# Sequential substitutions in a minibinder against Aminoglycoside N(6')-acetyltransferase type 1

The target was Aminoglycoside N(6')-acetyltransferase type 1 from *Clostridium*.

Target sequence: MEFSKSLQEYSFERVNQETINSLVDLELELWPDNERESLLRDTFVLLDNSDNNIFLVCRKSNQNVGFIHVSLRHDYVEGADFSPTGFIEGIYVEESFRGIGIARKLVECGEVWCREKGCRQLASDIELNNKGSFDFHNSIGFEETNRIICFLKNI

Starting design, the first template: MTFEELLRLYGFSEEQIERILAVLAAQEDQEVLDHMKSLIQTAFVKFRRLNPDQKGNPEAYMKYALRRALKSKNPGRRELAERLLEVV

Predicted structure:
């Protein structure tokens, strides 16, 4: 593993009651216009549906430094050939911890879970102006399937 | 939490909840029902993450969720989504 040596001080774990508050802190950084209480409540909602959702955190010295939320989608996913399809619903790594392979490892752990659930494919989406996420996805083996440009005219 | 409680959490009125639950109760395929509920749950969370200013607009949440279900390769899922769209 090209990053395994540099990640020896890091653990990758499923979220539990002890780590959920630190996870929500990372969610706030990813979605800063949200209220903390809403993110916490929504996270509990998804954790109750553990057959279709997993949250994994990366920890260093009792600090969550990154997370991933992967879901199973049993419906249409753009470009997918098989159901269920794993889907990255959110991924984030603290800026000071980027560039050492944490996000790649989070995705790999999510892939393991998806395979256990019978998935053959993992999908994701990004906003078109998010070049960092675009480059990251390409670097770890995702292929772009579609883009949508929406137009509207008042008449 | 129950699906009914989920709908209340996202601001649906009791009348809307009653109509939605009636459509779901008529669904005989348990797998279609379970997948639809999971889709709605995940979609509601994702919609709120991306659109926090839309709190109190439950119709927007449901329309967002149903867009994906209407494209499902599973015809039972598509039919259920159409029925749900009619009562929202």
């Amino acid at each position: 593993m090209e990053f395994s040596k540099s990640l020896q001080e890091y653990s990758f774990e499923r979220v539990n009651q002890e780590t959920i508050n630190s996870l929500v802190d990372l969610e706030l950084e990813l979605w800063p216009d949200n209220e903390r209480e809403s993110l916490l409540r929504d996270t509990f909602v998804l954790l109750d549906n553990s057959d279709n959702n997993i949250f994994l955190v990366c920890r260093k010295s009792n600090q969550n430094v990154g997370f991933i939320h992967v879901s199973l989608r049993h419906d249409y996913v753009e470009g997918a050939d098989f159901s269920p399809t794993g889907f990255i619903e959110g991924i984030y790594v603290e800026e000071s911890f980027r560039g050492i392979g944490i996000a790649r490892k989070l995705v790999e752990c999510g892939e393991v879970w998806c395979r256990e659930k019978g998935c053959r494919q993992l999908a994701s989406d990004i906003e078109l102006n998010n070049k960092g996420s675009f480059d990251f996805h390409n670097s770890i083996g995702f292929e772009e399937t579609n883009r949508i440009i929406c137009f509207l005219k008042n008449i | 939490m129950t699906f009914e409680e989920l709908l209340r959490l996202y601001g649906f009125s009791e009348e809307q909840i009653e109509r939605i639950l009636a459509v779901l109760a008529a669904q005989e395929d348990q797998e279609v029902l379970d997948h639809m509920k999971s889709l709605i749950q995940t979609a509601f969370v994702k919609f709120r993450r991306l659109n926090p200013d839309q709190k109190g607009n439950p119709e927007a949440y449901m329309k967002y969720a149903l867009r994906r279900a209407l494209k499902s390769k599973n015809p039972g899922r598509r039919e259920l989504a159409e029925r749900l769209l009619e009562v929202v």

Every structure and every outcome below was computed, not measured, so experiments could show different binding.

## Thr42 to Lys

The first candidate carried a single substitution, Thr42 to Lys in helix 3 of the binder, and its computed binding went down sharply. The template was kept. Thr42 had rested against the target's Glu89. The model could not place Lys42 reliably, so no replacement contact can be described. Lysine might have been expected to suit an acidic neighbour, but its greater length was probably hard to fit here.

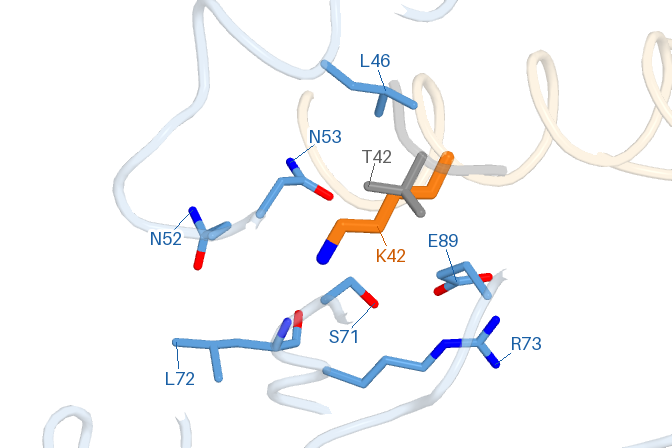
Close-up of Thr42 to Lys, with the old side chain in gray, the new one in orange and target residues including Ser71, Arg73 and Glu89 in blue. Each close-up shows one of several predicted models, with close polar atoms joined by dashes; some don't hold up in repeat predictions, and the text doesn't count them.

## Thr42 to Lys with Lys55 to Arg

The second candidate combined Thr42 to Lys with Lys55 to Arg, in the loop after helix 3. It was expected to be a much weaker binder than the template, which again stayed in place. Lys55 had formed a salt bridge with the target's Glu35, and Thr42 had packed against Glu89. Neither new side chain was positioned with confidence. Arginine keeps the positive charge of lysine, so the charge at position 55 is unlikely to be the problem. Lys42 had brought a similar fall by itself, and the effect of Arg55 remains unresolved.

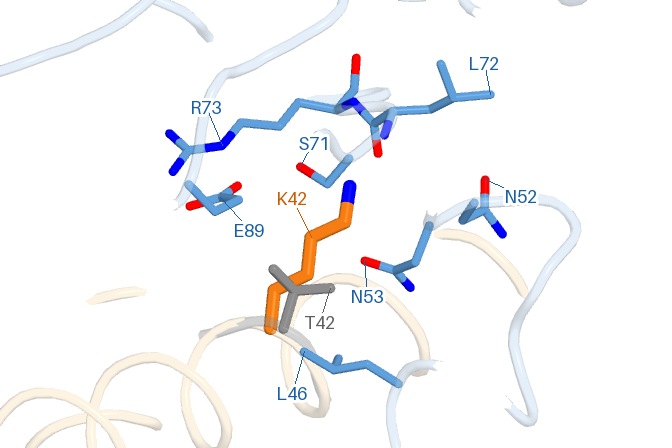
Close-up of Thr42 to Lys, with the variant laid onto the earlier design's pose and target residues including Asn53, Ser71 and Glu89 drawn.

## Ser38 to Tyr with Arg68 to Gly

Ser38 to Tyr in helix 3 was paired with Arg68 to Gly in helix 4, and the predicted effect was strongly negative. The template did not change. Ser38 had hydrogen-bonded to the target's Asn49 and Asn52. Tyr38 packed against both asparagines instead, and its side chain hydrogen-bonded to the backbone of Leu72. Arg68 had lain along Arg73 despite their like charges, whereas Gly68 made only slight contact with Asp75 and Tyr76. Elsewhere, the binder's His35 gained a hydrogen bond to Asp75, while Leu39 lost its packing on Asp75 and Gln41 its packing on Leu46. The bulk of tyrosine may have disturbed these neighbours, but the two substitutions cannot be separated.

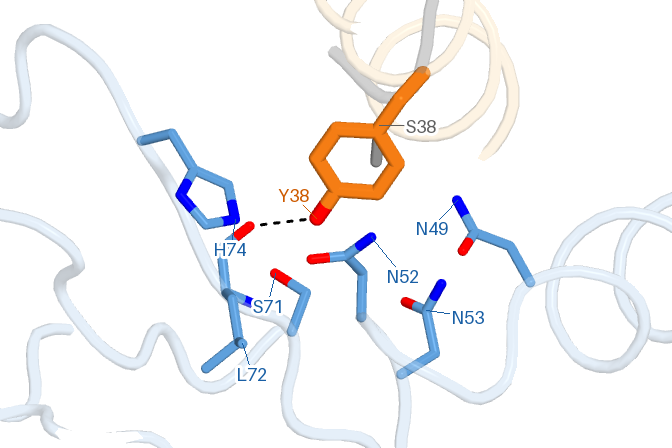
Close-up of Ser38 to Tyr, with target residues including Asn49, Asn52 and Leu72 drawn.

## Arg49 to Met

Arg49 to Met, a lone substitution in helix 3, gave a candidate with far lower predicted affinity, and the template was retained. Arg49 had made a salt bridge with the target's Glu27, a hydrogen bond to His69 and packing contact with Trp31, while its backbone hydrogen-bonded to Asn34. Met49 kept the backbone bond and the packing on Trp31, and added contact with the target's Leu39. It lost the links to Glu27 and His69. Gln41 also lost its packing on Leu46, and Pro52 its packing on Asn34. Methionine has no charge to offer Glu27, which is the likeliest reason for the fall.

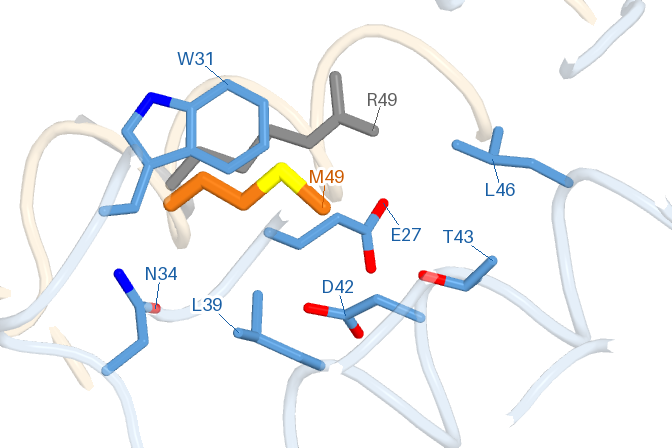
Close-up of Arg49 to Met, with target residues including Glu27, Trp31 and Leu39 drawn.

## Arg48 to Met

The same exchange one residue earlier, Arg48 to Met, also lowered computed binding, though less severely. The template stood. Arg48 had paired with the target's Asp42 in a salt bridge and packed against its Ser38. Met48 made only light contact with Asn34, Arg41 and Asp42. Tyr10 of the binder now packed on Asp42, and Gln41 lost its contact with Leu46. An uncharged side chain probably left Asp42 poorly satisfied.

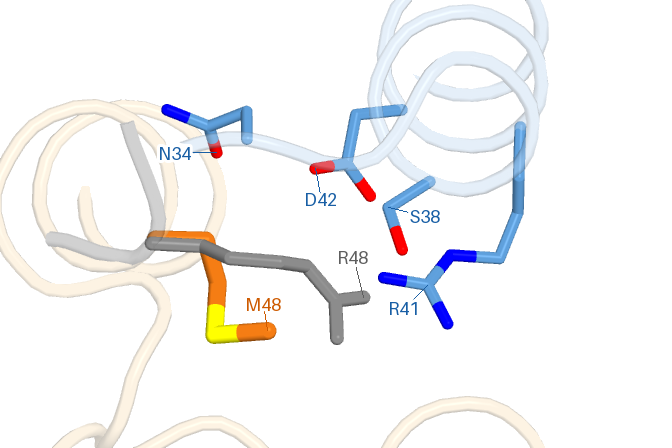
Close-up of Arg48 to Met, with the target's Asn34, Ser38, Arg41 and Asp42 drawn.

## Ser38 to Thr with Gln41 to Asn

Two small changes in helix 3, Ser38 to Thr and Gln41 to Asn, together made a candidate expected to bind much more weakly. It was not carried forward. In the template, Ser38 hydrogen-bonded to Asn49 and Asn52, and Gln41 packed on Val45 and Leu46 while hydrogen-bonding to Asn49. The model settled on no dependable position for either replacement. Asparagine is shorter than glutamine and may have reached this surface less well, but the share of each substitution is unknown.

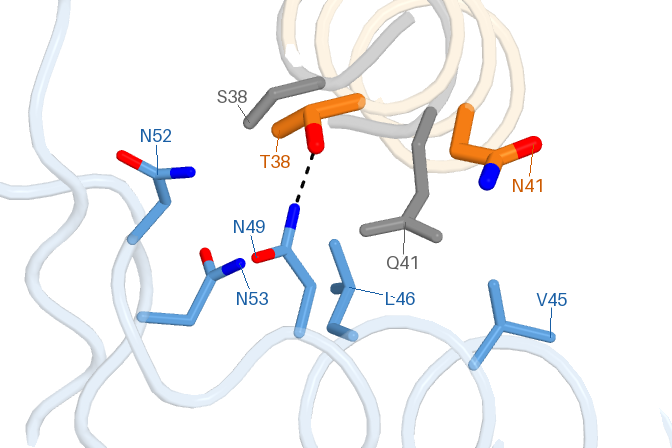
Close-up of Ser38 to Thr and Gln41 to Asn, with target residues including Val45, Leu46, Asn49 and Asn52 drawn.

## His35 to Glu

His35 to Glu, near the start of helix 3, left predicted affinity essentially unchanged, and the template was kept. His35 had both packed on the target's His74 and hydrogen-bonded to it. Glu35 of the binder kept the packing but not the hydrogen bond. That bond therefore seems to contribute little to the prediction.

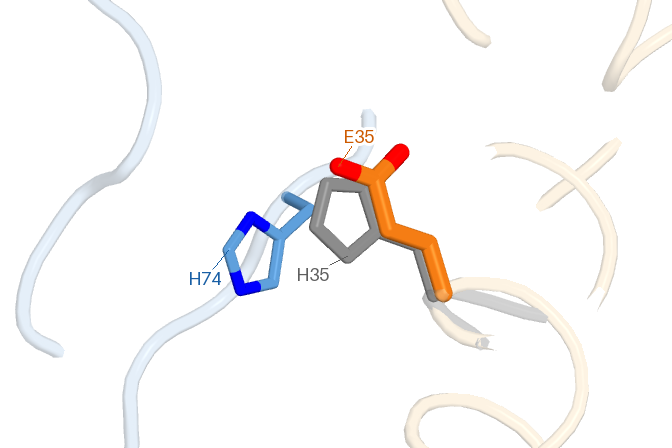
Close-up of His35 to Glu, with the target's His74 drawn.

## Arg49 to Tyr with Lys55 to Met

Arg49 to Tyr and Lys55 to Met were introduced together, and computed binding dropped steeply. The template remained as before. The two original side chains had formed salt bridges with Glu27 and Glu35 of the target, and Arg49 had also engaged Trp31, Asn34 and His69. Neither Tyr49 nor Met55 was modelled in a trustworthy position. Both replacements remove a positive charge facing an acidic residue, a plausible cause that cannot be assigned to one position.

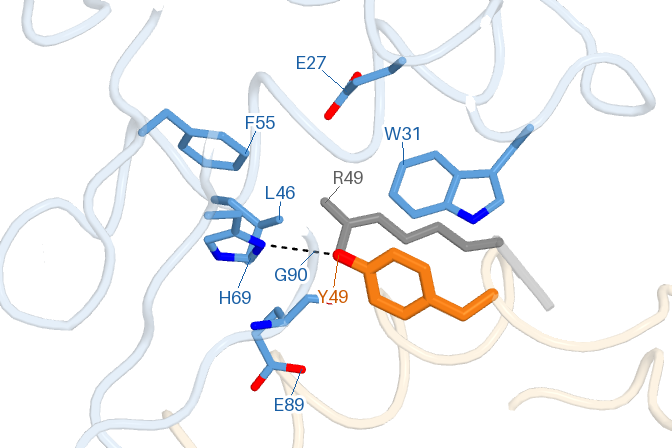
Close-up of Arg49 to Tyr, with target residues including Glu27, Trp31 and His69 drawn.

## Tyr10 to Phe with Lys46 to Arg

Tyr10 to Phe in helix 1, combined with Lys46 to Arg in helix 3, made a candidate predicted to be a stronger binder. It became the new template. Phe10 lost the hydrogen bond from Tyr10 to the target's Asp42 and touched that residue only lightly. Arg46 kept the salt bridges of Lys46 with Glu89 and Asp125, and still lay near the like-charged Arg73. The contacts show a loss and no clear gain, so they do not explain the improvement, and neither substitution can be credited alone.

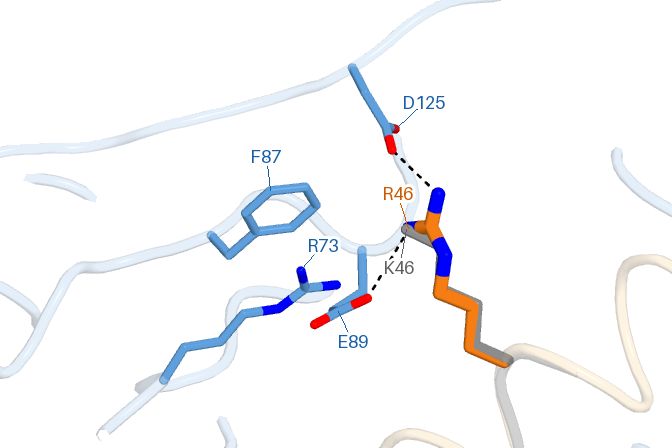
Close-up of Lys46 to Arg, with the target's Arg73, Phe87, Glu89 and Asp125 drawn.

## Arg46 to Trp with Arg77 to Tyr

On the new template, Arg46 to Trp was joined by Arg77 to Tyr in helix 5, and the predicted effect was close to neutral. The template was not replaced. Trp46 gave up the salt bridges with Glu89 and Asp125 and packed on Trp31 and Glu89. Arg77, whose side chain had hydrogen-bonded to the backbone of His74, gave way to a tyrosine packed on His74 and Asp75. The binder's Ser72 gained contact with Asp75, including a hydrogen bond to its backbone, while Arg49 lost its bond to His69 and Pro52 its packing on Asn34. Aromatic packing may have offset the lost charge pairing.

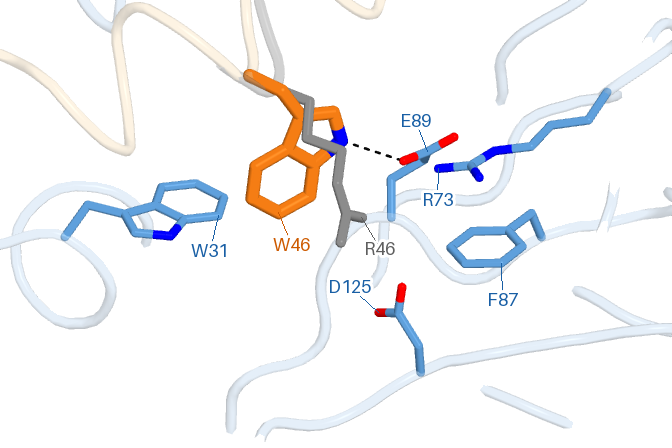
Close-up of Arg46 to Trp, with target residues including Trp31, Glu89 and Asp125 drawn.

## Pro58 to Ser

Pro58 to Ser in helix 4 was expected to weaken binding, and the template stayed. Neither residue held a steady contact with the target. The one recorded loss was the hydrogen bond from His35 to His74, which had gone without penalty in the earlier glutamate candidate. The contacts thus offer little explanation. Serine is less rigid than proline, so an effect on the binder's own fold is possible.

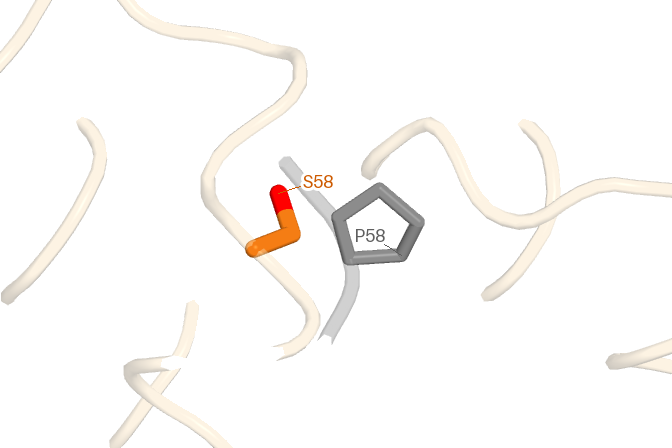
Close-up of Pro58 to Ser, with the old binder laid onto the new pose and no target residue close enough to be drawn.

## Arg48 to Phe with Pro52 to Ile

Arg48 to Phe and Pro52 to Ile gave a candidate with much lower predicted affinity, and the template was unchanged. Arg48 had held its salt bridge with Asp42 while lying near the like-charged Arg41, and Pro52 had packed on Asp33 and Asn34. Neither new side chain had a reliable modelled position. Phenylalanine, like methionine before it, cannot pair with Asp42, but the part played by Ile52 is unknown.

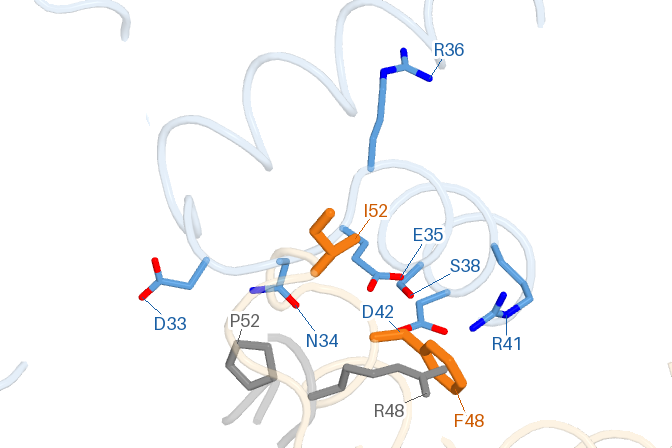
Close-up of Arg48 to Phe and Pro52 to Ile, with the variant laid onto the earlier design's pose and target residues including Asp33, Asn34 and Asp42 drawn.

## Thr42 to Asn

Thr42 to Asn, tested alone, raised computed binding, and this candidate became the template. Where Thr42 had only packed against Glu89, Asn42 hydrogen-bonded to both Ser71 and Glu89. Arg68 lost its packing on Arg73. A compact, polar amide apparently suits this site, where the longer, charged lysine did not.

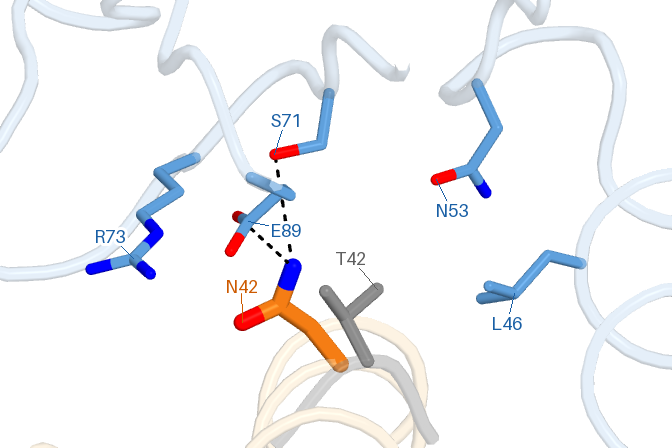
Close-up of Thr42 to Asn, with target residues including Ser71, Arg73 and Glu89 drawn.

## Leu50 to Phe with Lys55 to Ala

Leu50 to Phe in helix 3, together with Lys55 to Ala, sharply reduced computed binding, so the template was kept. Leu50 and Phe50 alike made only marginal contact with Trp31. Lys55 had formed a salt bridge with Glu35 and a hydrogen bond to the target's Ser38, and Ala55 had no steady contact at all. Other losses were the backbone hydrogen bond from Met1 to Asp48, the bond from His35 to His74, and the packing of Gln41 on Leu46. The missing charge opposite Glu35 probably contributed, though Phe50 may have too.

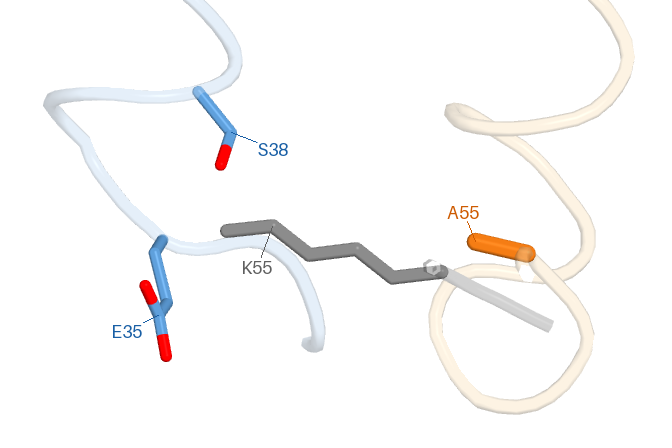
Close-up of Lys55 to Ala, with the target's Glu35 and Ser38 drawn.

## Met1 to Phe with Lys71 to Arg

Met1 to Phe at the binder's first residue and Lys71 to Arg in helix 4 produced a candidate predicted to bind far more weakly. The template held. Phe1 still packed on Val45 but lost the backbone hydrogen bond to Asp48. Arg71 packed on Tyr76 just as Lys71 had. Leu6 gained contact with Val45, and Asn42 exchanged its hydrogen bond to Glu89 for one to Asn53. The larger Phe1 may have shifted the chain end, but these changes seem modest beside so large a fall.

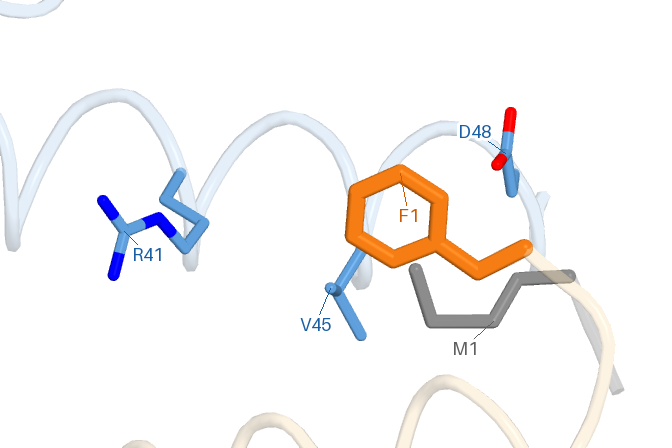
Close-up of Met1 to Phe, with the target's Arg41, Val45 and Asp48 drawn.

## Phe44 to Leu with Lys71 to Arg

Phe44 to Leu in helix 3, again with Lys71 to Arg, brought another large drop in predicted affinity, and the template was retained. Position 44 had no steady target contact before or after, and Arg71 kept the packing on Tyr76. Arg48 gained packing on Asp42. Met1 lost its backbone bond to Asp48, Ser38 its bond to Asn52, and Arg68 its proximity to Arg73. Leucine is smaller than phenylalanine and may have weakened the binder's internal packing, yet Arg71 cannot be excluded as a cause.

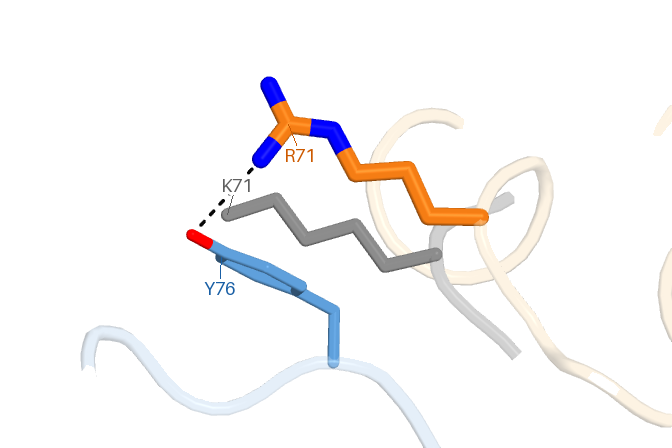
Close-up of Lys71 to Arg, with the old binder laid onto the new pose and the target's Tyr76 drawn.

## The best design

The best design overall was the Asn42 candidate, which also carried Phe10 and Arg46. It was predicted to bind far more strongly than the starting design.

Sequence of the best design: MTFEELLRLFGFSEEQIERILAVLAAQEDQEVLDHMKSLIQNAFVRFRRLNPDQKGNPEAYMKYALRRALKSKNPGRRELAERLLEVV

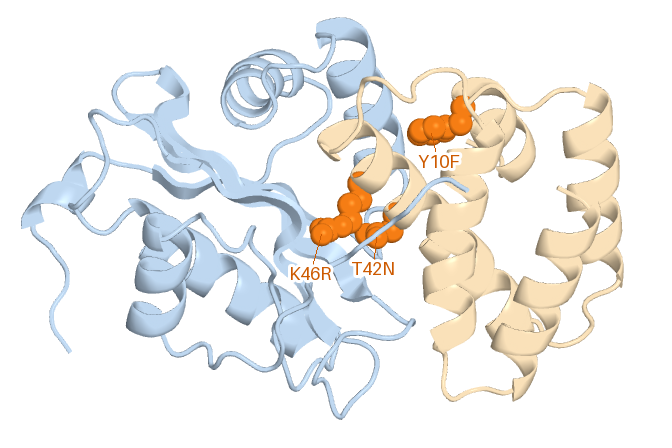
The whole final complex, with the target in pale blue, the binder in pale orange and the side chains that differ from the start shown as orange spheres.

## What this target wants from a binder

The predictions favor a helix 3 that presents positive charge to the target's acidic residues. Arg49, facing Glu27, has the clearest support: methionine alone was costly, and tyrosine failed in a pair. Arg48, facing Asp42, follows, since methionine alone was harmful and phenylalanine failed beside another substitution. Lys55, opposite Glu35, probably matters too, although every change there was made in company. Arg46 pairs with Glu89 and Asp125, but tryptophan was tolerated alongside Tyr77, so charge may not be essential at that position.

Position 42 favors a short, polar side chain, with asparagine preferred to threonine and lysine strongly disfavored. Ser38 and Gln41 appear best left alone, as their changes failed only in combinations. Position 35 accepts histidine or glutamate.

The predictions also advise against disturbing Pro58, despite its lack of target contact. Caution extends to Met1, Phe44 and Lys71, where paired substitutions were costly but the responsible residue was never isolated.